Designing a minibinder for a Bacteroidota lipocalin-like domain-containing protein

The starting design is an 80-residue minibinder whose second, third and fourth helices lie against strands and loops of the target, a lipocalin-like domain-containing protein from Bacteroidota. All structures and outcomes here are computed rather than measured, and real binding may differ.

Target sequence: MKKFLLTALIVFASTAGYAQKIDVDKDSGLITVDGRSYAKLIKENAPGQLGINKNFTITNLAGDELLYFVFTQEPERNRMGYETGKILTYYTLNFINSGGTGRRNGTMRAGGAAKLVAKNKLIVDGQIDPAAEKKFLLKYRNR

Starting binder: DDEEEEEEDEEPSEEAQEFAEWAFDFADQAIERGNADEIERYFDSDDVFDLMQKLFKNRQNLARFMYQFQQHVERKLQQQ

Predicted starting complex, target first:
């Protein structure tokens, strides 16, 4: 019995050492990854959302705009134009320099947007990495 | 992504329904007082967003509430 407790502790401590910490500063919009400056986030109220849902702009540290997150919420309609009873909720991601577009279903706040960008390593040396963008868009297709 | 299909059939909890009723009444009163800005000031909050996510657990129920609430406010403001 005592040997199982020691084994479990060692495994837990080892996996904890790999956790990536991604934070967004509320005032500046600075995105940090393990305490290192990564990018900046600008948030704005999406039209008609009463402050609930936000649009986001991701910039590099110099302030160059790289990626837009545009919120959409609308009734789903069938082929005949009638509402199905579902509400579609998603972000369209617009890669400014390439013109690439992606889609991510659901809602998010600034922390979620920052995690999506950082975990997918979309920004390298202040620019969108083309290989990372291509891989990301295969997963988050807009069509 | 088929997350919407897994959540389609659940009714909102009693607590979520009570929150929705309160929100509609809160907005109606704010509009009647001529202070519609009060609505955005309340809802533009990470704490309120987190509360709504906990109450409406089901993503479709949350999306329906948000859409219906926003439409209601827009209609009331257009009525003067």

The binder's Phe43, Phe49, Met52 and Met66 gather around Ile52 in a target loop, while its Phe69 and Val73 meet target Leu50. Each step makes replacements in the incumbent, the best binder so far.

What are F43S, F49Y and M66S likely to do to binding? All three original residues touch target Ile52; Phe49 also meets target Arg109, and Met66 target Gln73. The replacements likely diminish it. Ser43 still reaches target Ile52, but Tyr49 and Ser66 leave it, hydrogen bonding to target Thr107 and Gln73 respectively. The new polar contacts probably fail to repay the lost hydrophobic cover.

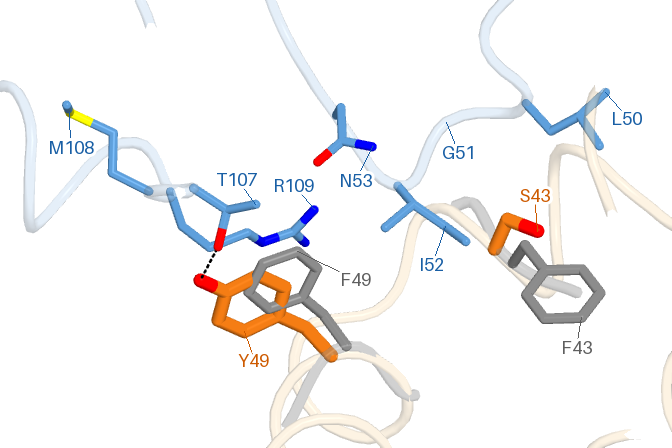
F49Y and F43S near target Ile52, Thr107 and Arg109, with old side chains gray, new ones orange and target residues blue. Here and below, any dashes link polar atoms that lie close in one sampled model; the text follows the consensus of the predictions, so the two can differ.

Is the D46N, Q70E variant predicted to bind less well than the incumbent? Binder Asp46 rests against target Arg109, while binder Gln70 hydrogen bonds to target Gln49 and touches target Leu50. Yes, less well. The binder shifts, Glu70 bonds to the target backbone at Ile52 and Asn53, and Asn46 only grazes target Arg109. Binder positions 69 and 70 both lose target Leu50, which may explain the decline.

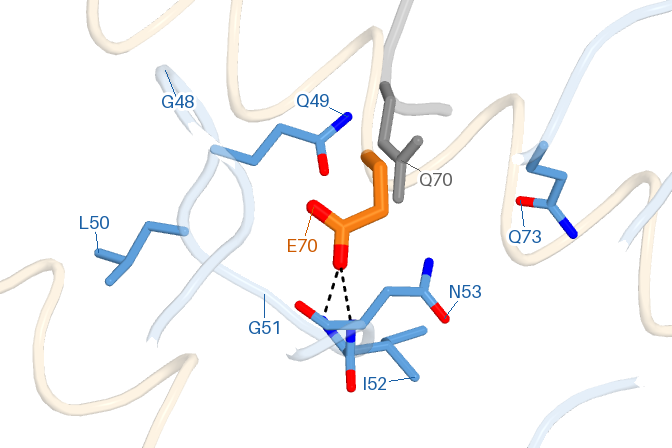
Q70E beside target Gln49, Leu50, Ile52 and Asn53.

Do D1E, D44T and S45T improve predicted binding? Of the old residues, only Asp44 steadily engages the target, touching its Gly51 and forming a salt bridge with its Lys54. No, predicted binding worsens. Thr44 hydrogen bonds to target Asn45 and Lys54. Losing the charge pair could matter, but so could placing branched threonines at a helix end; the contacts do not settle it.

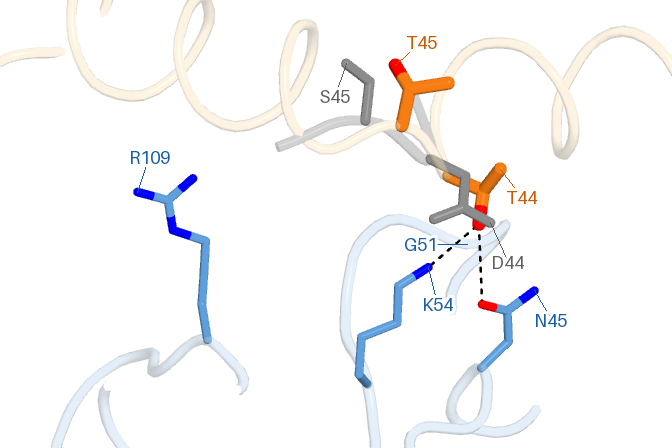
D44T and S45T near target Asn45, Gly51 and Lys54.

How are Q60E and M66F expected to affect binding? Binder Gln60 lies against target Lys86 and bonds to the backbone of target Ile87; binder Met66 meets target Ile52 and Gln73. They likely weaken it. In a shifted pose, Glu60 hardly reaches target Lys86, Phe66 contacts target Ile52 and Thr107, and binder Phe43 loses target Ile52. Either the bulky ring or the missing backbone bond could be responsible.

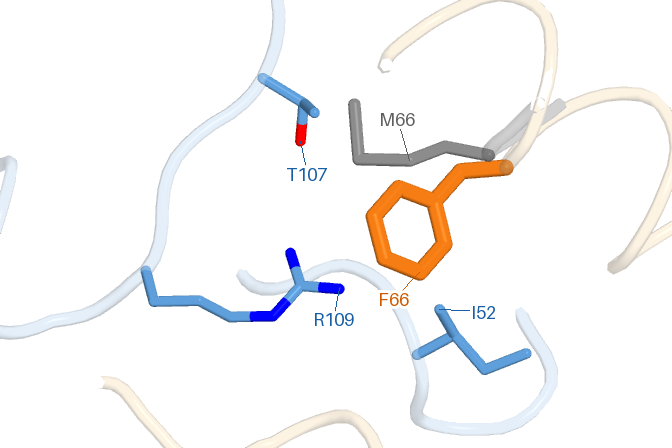
M66F near target Ile52, Thr107 and Arg109, with the old binder laid onto the new pose.

Would E40F, D44Y and A63S leave predicted binding weaker? Binder Glu40 bonds to target Asn45 and touches target Leu50, binder Asp44 pairs with target Lys54, and binder Ala63 sits against target Ile87. Yes, far weaker. No reliable pose emerges, so it is only a guess that large aromatics suit these polar partners poorly.

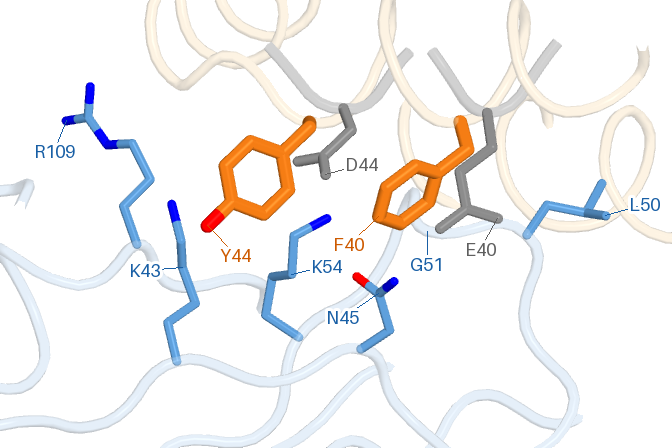
D44Y and E40F with target Asn45, Leu50 and Lys54.

Are E8D and D46K expected to strengthen binding? Binder Glu8 forms a salt bridge with target Lys86, and binder Asp46 adjoins target Arg109. No, predicted binding falls. The binder's placement becomes uncertain, though repulsion between the new lysine and target Arg109 is plausible.

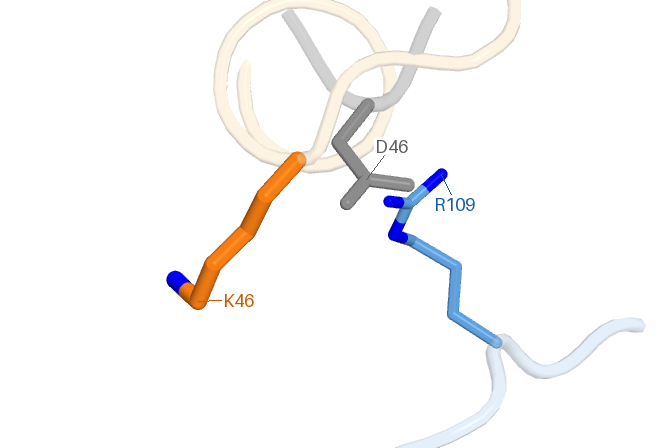
D46K beside target Arg109.

What is the likely effect of E4D, A63V and F69V? Binder Glu4 has no steady partner, while Ala63 and Phe69, in the fourth helix, touch target Ile87 and Leu50 respectively. Binding likely drops sharply. There is no trustworthy pose to inspect, but valine might crowd position 63 or cover too little at 69.

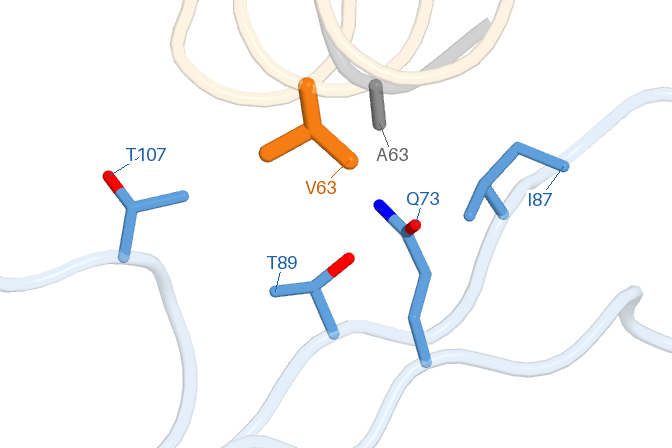
A63V among target Gln73, Ile87, Thr89 and Thr107.

Is the M66Q, Q70V variant modelled to bind less well? Binder Met66 touches target Ile52 and Gln73, and binder Gln70 bonds to target Gln49 while contacting target Leu50. No, it is predicted to bind far better, and becomes the incumbent. Gln66 stays against target Ile52 and adds hydrogen bonds to target Asn53 and Gln73. Val70 gives up the hydrogen bond but still nestles against target Gln49 and Leu50. Glutamine seems to suit a partly polar site and valine a greasier one, though neither can be credited alone.

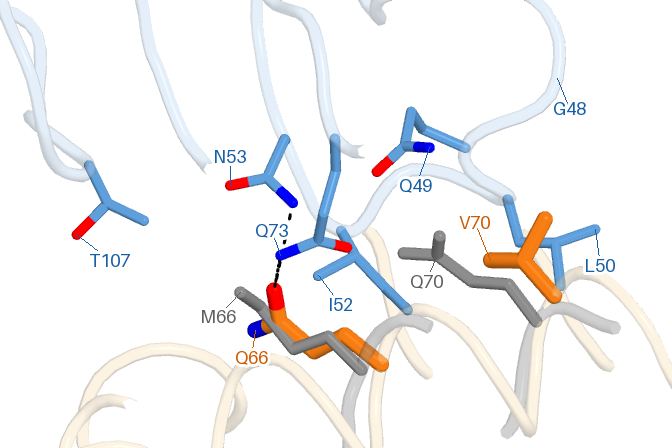
Q70V and M66Q with target Gln49, Leu50, Ile52, Asn53 and Gln73.

Do D44S and R59Q raise predicted affinity? Binder Asp44 now bonds to target Asn45 as well as pairing with target Lys54, and binder Arg59 brushes target Gly106. No, it stays about the same, and the incumbent stands. Ser44 keeps the bond to target Asn45 and reaches target Lys54 through its own backbone, while Gln59 skims target Thr107. The salt bridge appears dispensable here.

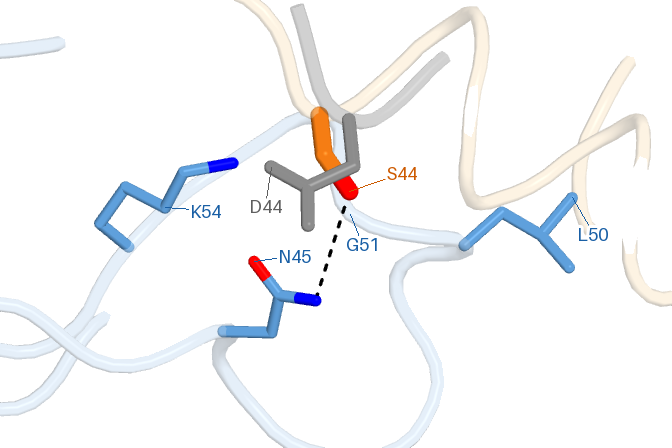
D44S near target Asn45 and Lys54.

What are D44S, M52Q and K76R likely to do? Binder Asp44 engages target Asn45 and Lys54, binder Met52 now only grazes target Ile52, and binder Lys76 has no lasting contact. They likely enhance binding, and all three carry forward. Ser44 bonds as in the previous step, Gln52 and Arg76 add no contacts, and binder Phe49 settles against target Ile52. Since D44S brought no gain alongside R59Q, the other replacements may be helping indirectly.

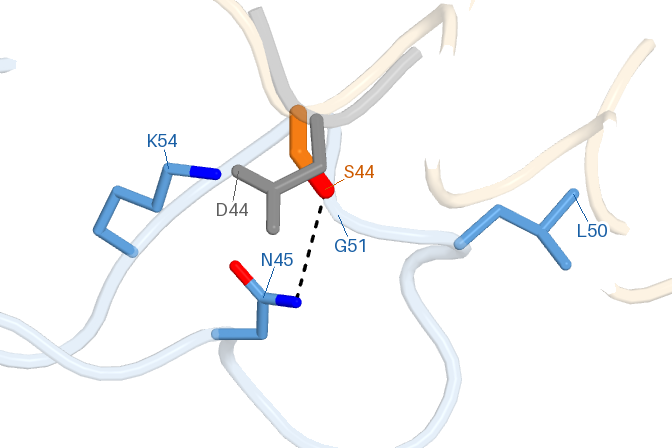
D44S with target Asn45, Leu50, Gly51 and Lys54.

Is the D46Q, Y67E variant expected to bind less well than this new incumbent? Binder Asp46 now forms a salt bridge with target Lys43, and binder Tyr67 lies against target Pro75 and Ile87. Yes, far less well. No dependable pose results. Removing a charge pair and putting a carboxylate on a hydrophobic patch could each be costly.

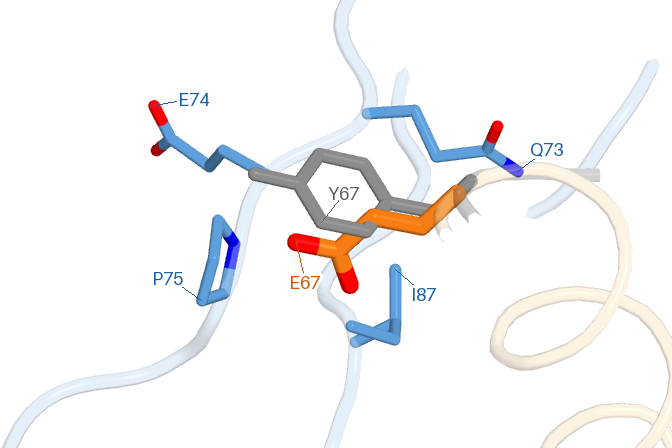
Y67E near target Pro75 and Ile87, with the variant laid onto the earlier design's pose.

Do Q53I and R59Q improve modelled binding? Binder Gln53 lightly touches target Thr107 and Arg109, and binder Arg59 has no steady partner. No, it hardly changes, and neither is kept. Ile53 grazes target Thr107, and Gln59 target Gly106 and Thr107, suggesting that both positions are peripheral.

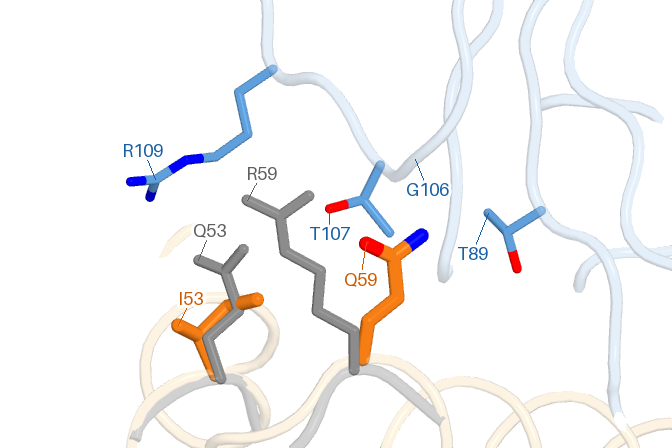
Q53I and R59Q near target Gly106, Thr107 and Arg109.

How are Q52L and Q66K likely to change binding? Binder Gln52 skims target Ile52, while binder Gln66 rests on it and bonds to target Asn53 and Gln73. They likely diminish it greatly. Leu52 remains marginal. Lys66 keeps target Ile52 and Asn53 but loses target Gln73, and binder Phe49 slips off target Ile52. Unlike an amide, lysine's tip cannot accept a hydrogen bond, and its charge may be hard to bury.

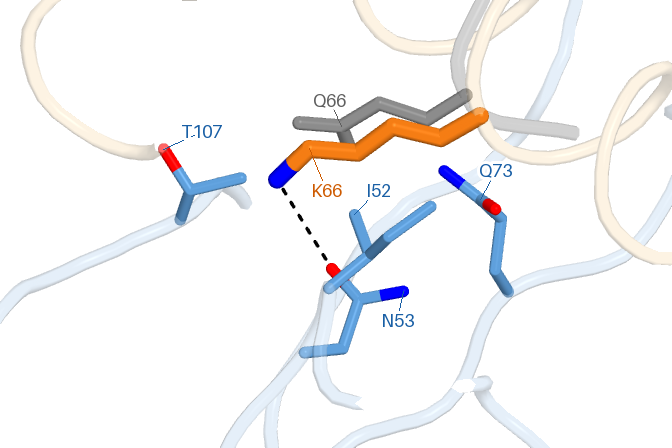
Q66K among target Ile52, Asn53 and Gln73.

Is the E8S, R59Q variant predicted to bind less well? Neither Glu8 nor Arg59 of the incumbent holds a steady target contact. No, about as well, so the incumbent stays. Ser8 remains free and Gln59 merely brushes target Thr107, so there is probably little to gain or lose.

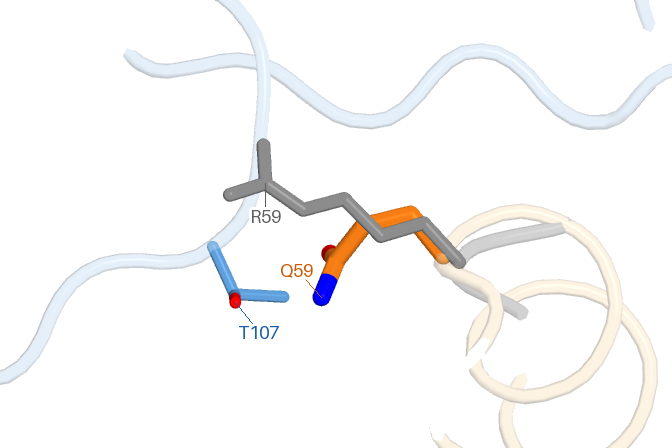
R59Q beside target Thr107.

Do E4L, E18A and K57G increase computed affinity? Binder Glu4 just reaches target Arg104, while binder Glu18 and Lys57 lack regular partners. No, it stays about level, and none is retained. The new side chains make no steady contact, and a gained contact between binder Arg59 and target Asn105 apparently adds little.

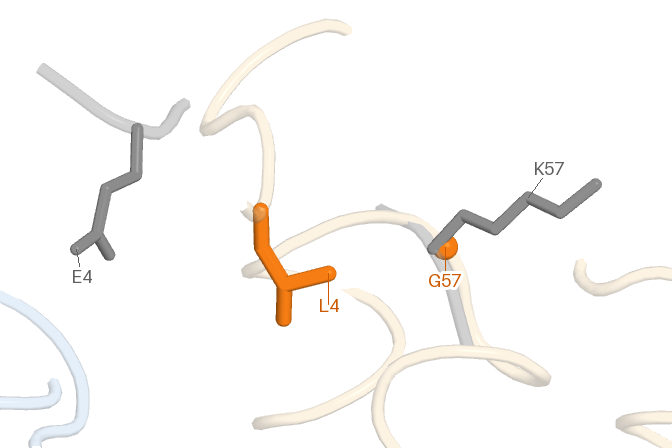
E4L and K57G, with the old binder laid onto the new pose and no target residue close enough to draw.

Would D50Y and Q66W lower predicted affinity? Binder Asp50 forms a salt bridge with target Arg109, and binder Gln66 touches target Ile52 while bonding to target Asn53 and Gln73. Yes, greatly. Tyr50 finds no steady partner, and Trp66 leans on target Ile52 and Asn53 without hydrogen bonding. The binder shifts, losing the bonds of its Ser44 and the salt bridge of its Asp46. Excess bulk and lost polar pairing may both contribute.

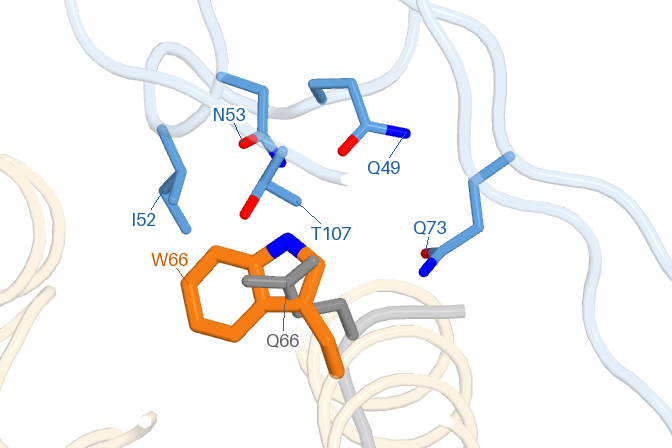
Q66W near target Ile52, Asn53 and Gln73.

The best design overall carries D44S, M52Q, M66Q, Q70V and K76R. It has a confidently modelled interface and is predicted to bind far better than the start.

Final binder: DDEEEEEEDEEPSEEAQEFAEWAFDFADQAIERGNADEIERYFSSDDVFDLQQKLFKNRQNLARFQYQFVQHVERRLQQQ

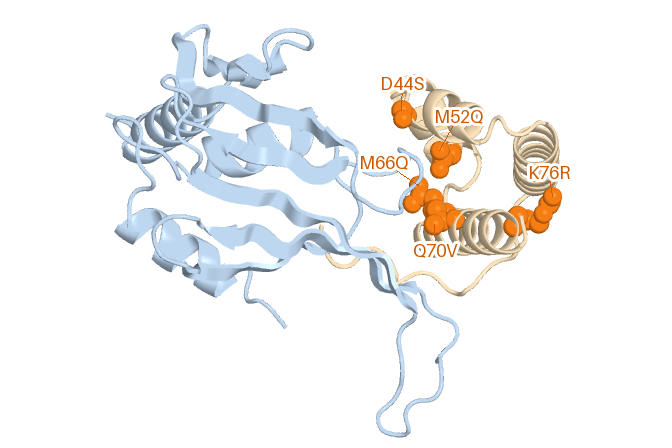
The final complex, with the target pale blue, the binder pale orange and side chains that differ from the start as orange spheres.

The predictions favor hydrophobic cover for the target's loop: binder Phe43 and Phe49 on target Ile52, and binder Phe69, Val70 and Val73 on target Leu50. At binder position 66 they favor glutamine, which touches target Ile52 while bonding to target Asn53 and Gln73. Around target Ile87, they favor keeping the binder's small Ala63 and aromatic Tyr67, with its Gln60 and Arg64 bonding to the target backbone.

On the polar side, the favored design uses Glu40 and Ser44 to bond to target Asn45, and its acidic Asp46 and Asp50 to pair with target Lys43 and Arg109. Because replacements came in groups, the warnings are tentative: the predictions disfavor serine, lysine or aromatics at binder position 66, aromatics at 40, 44 and 50, loss of the acid at 46, and glutamate at 60, 67 or 70.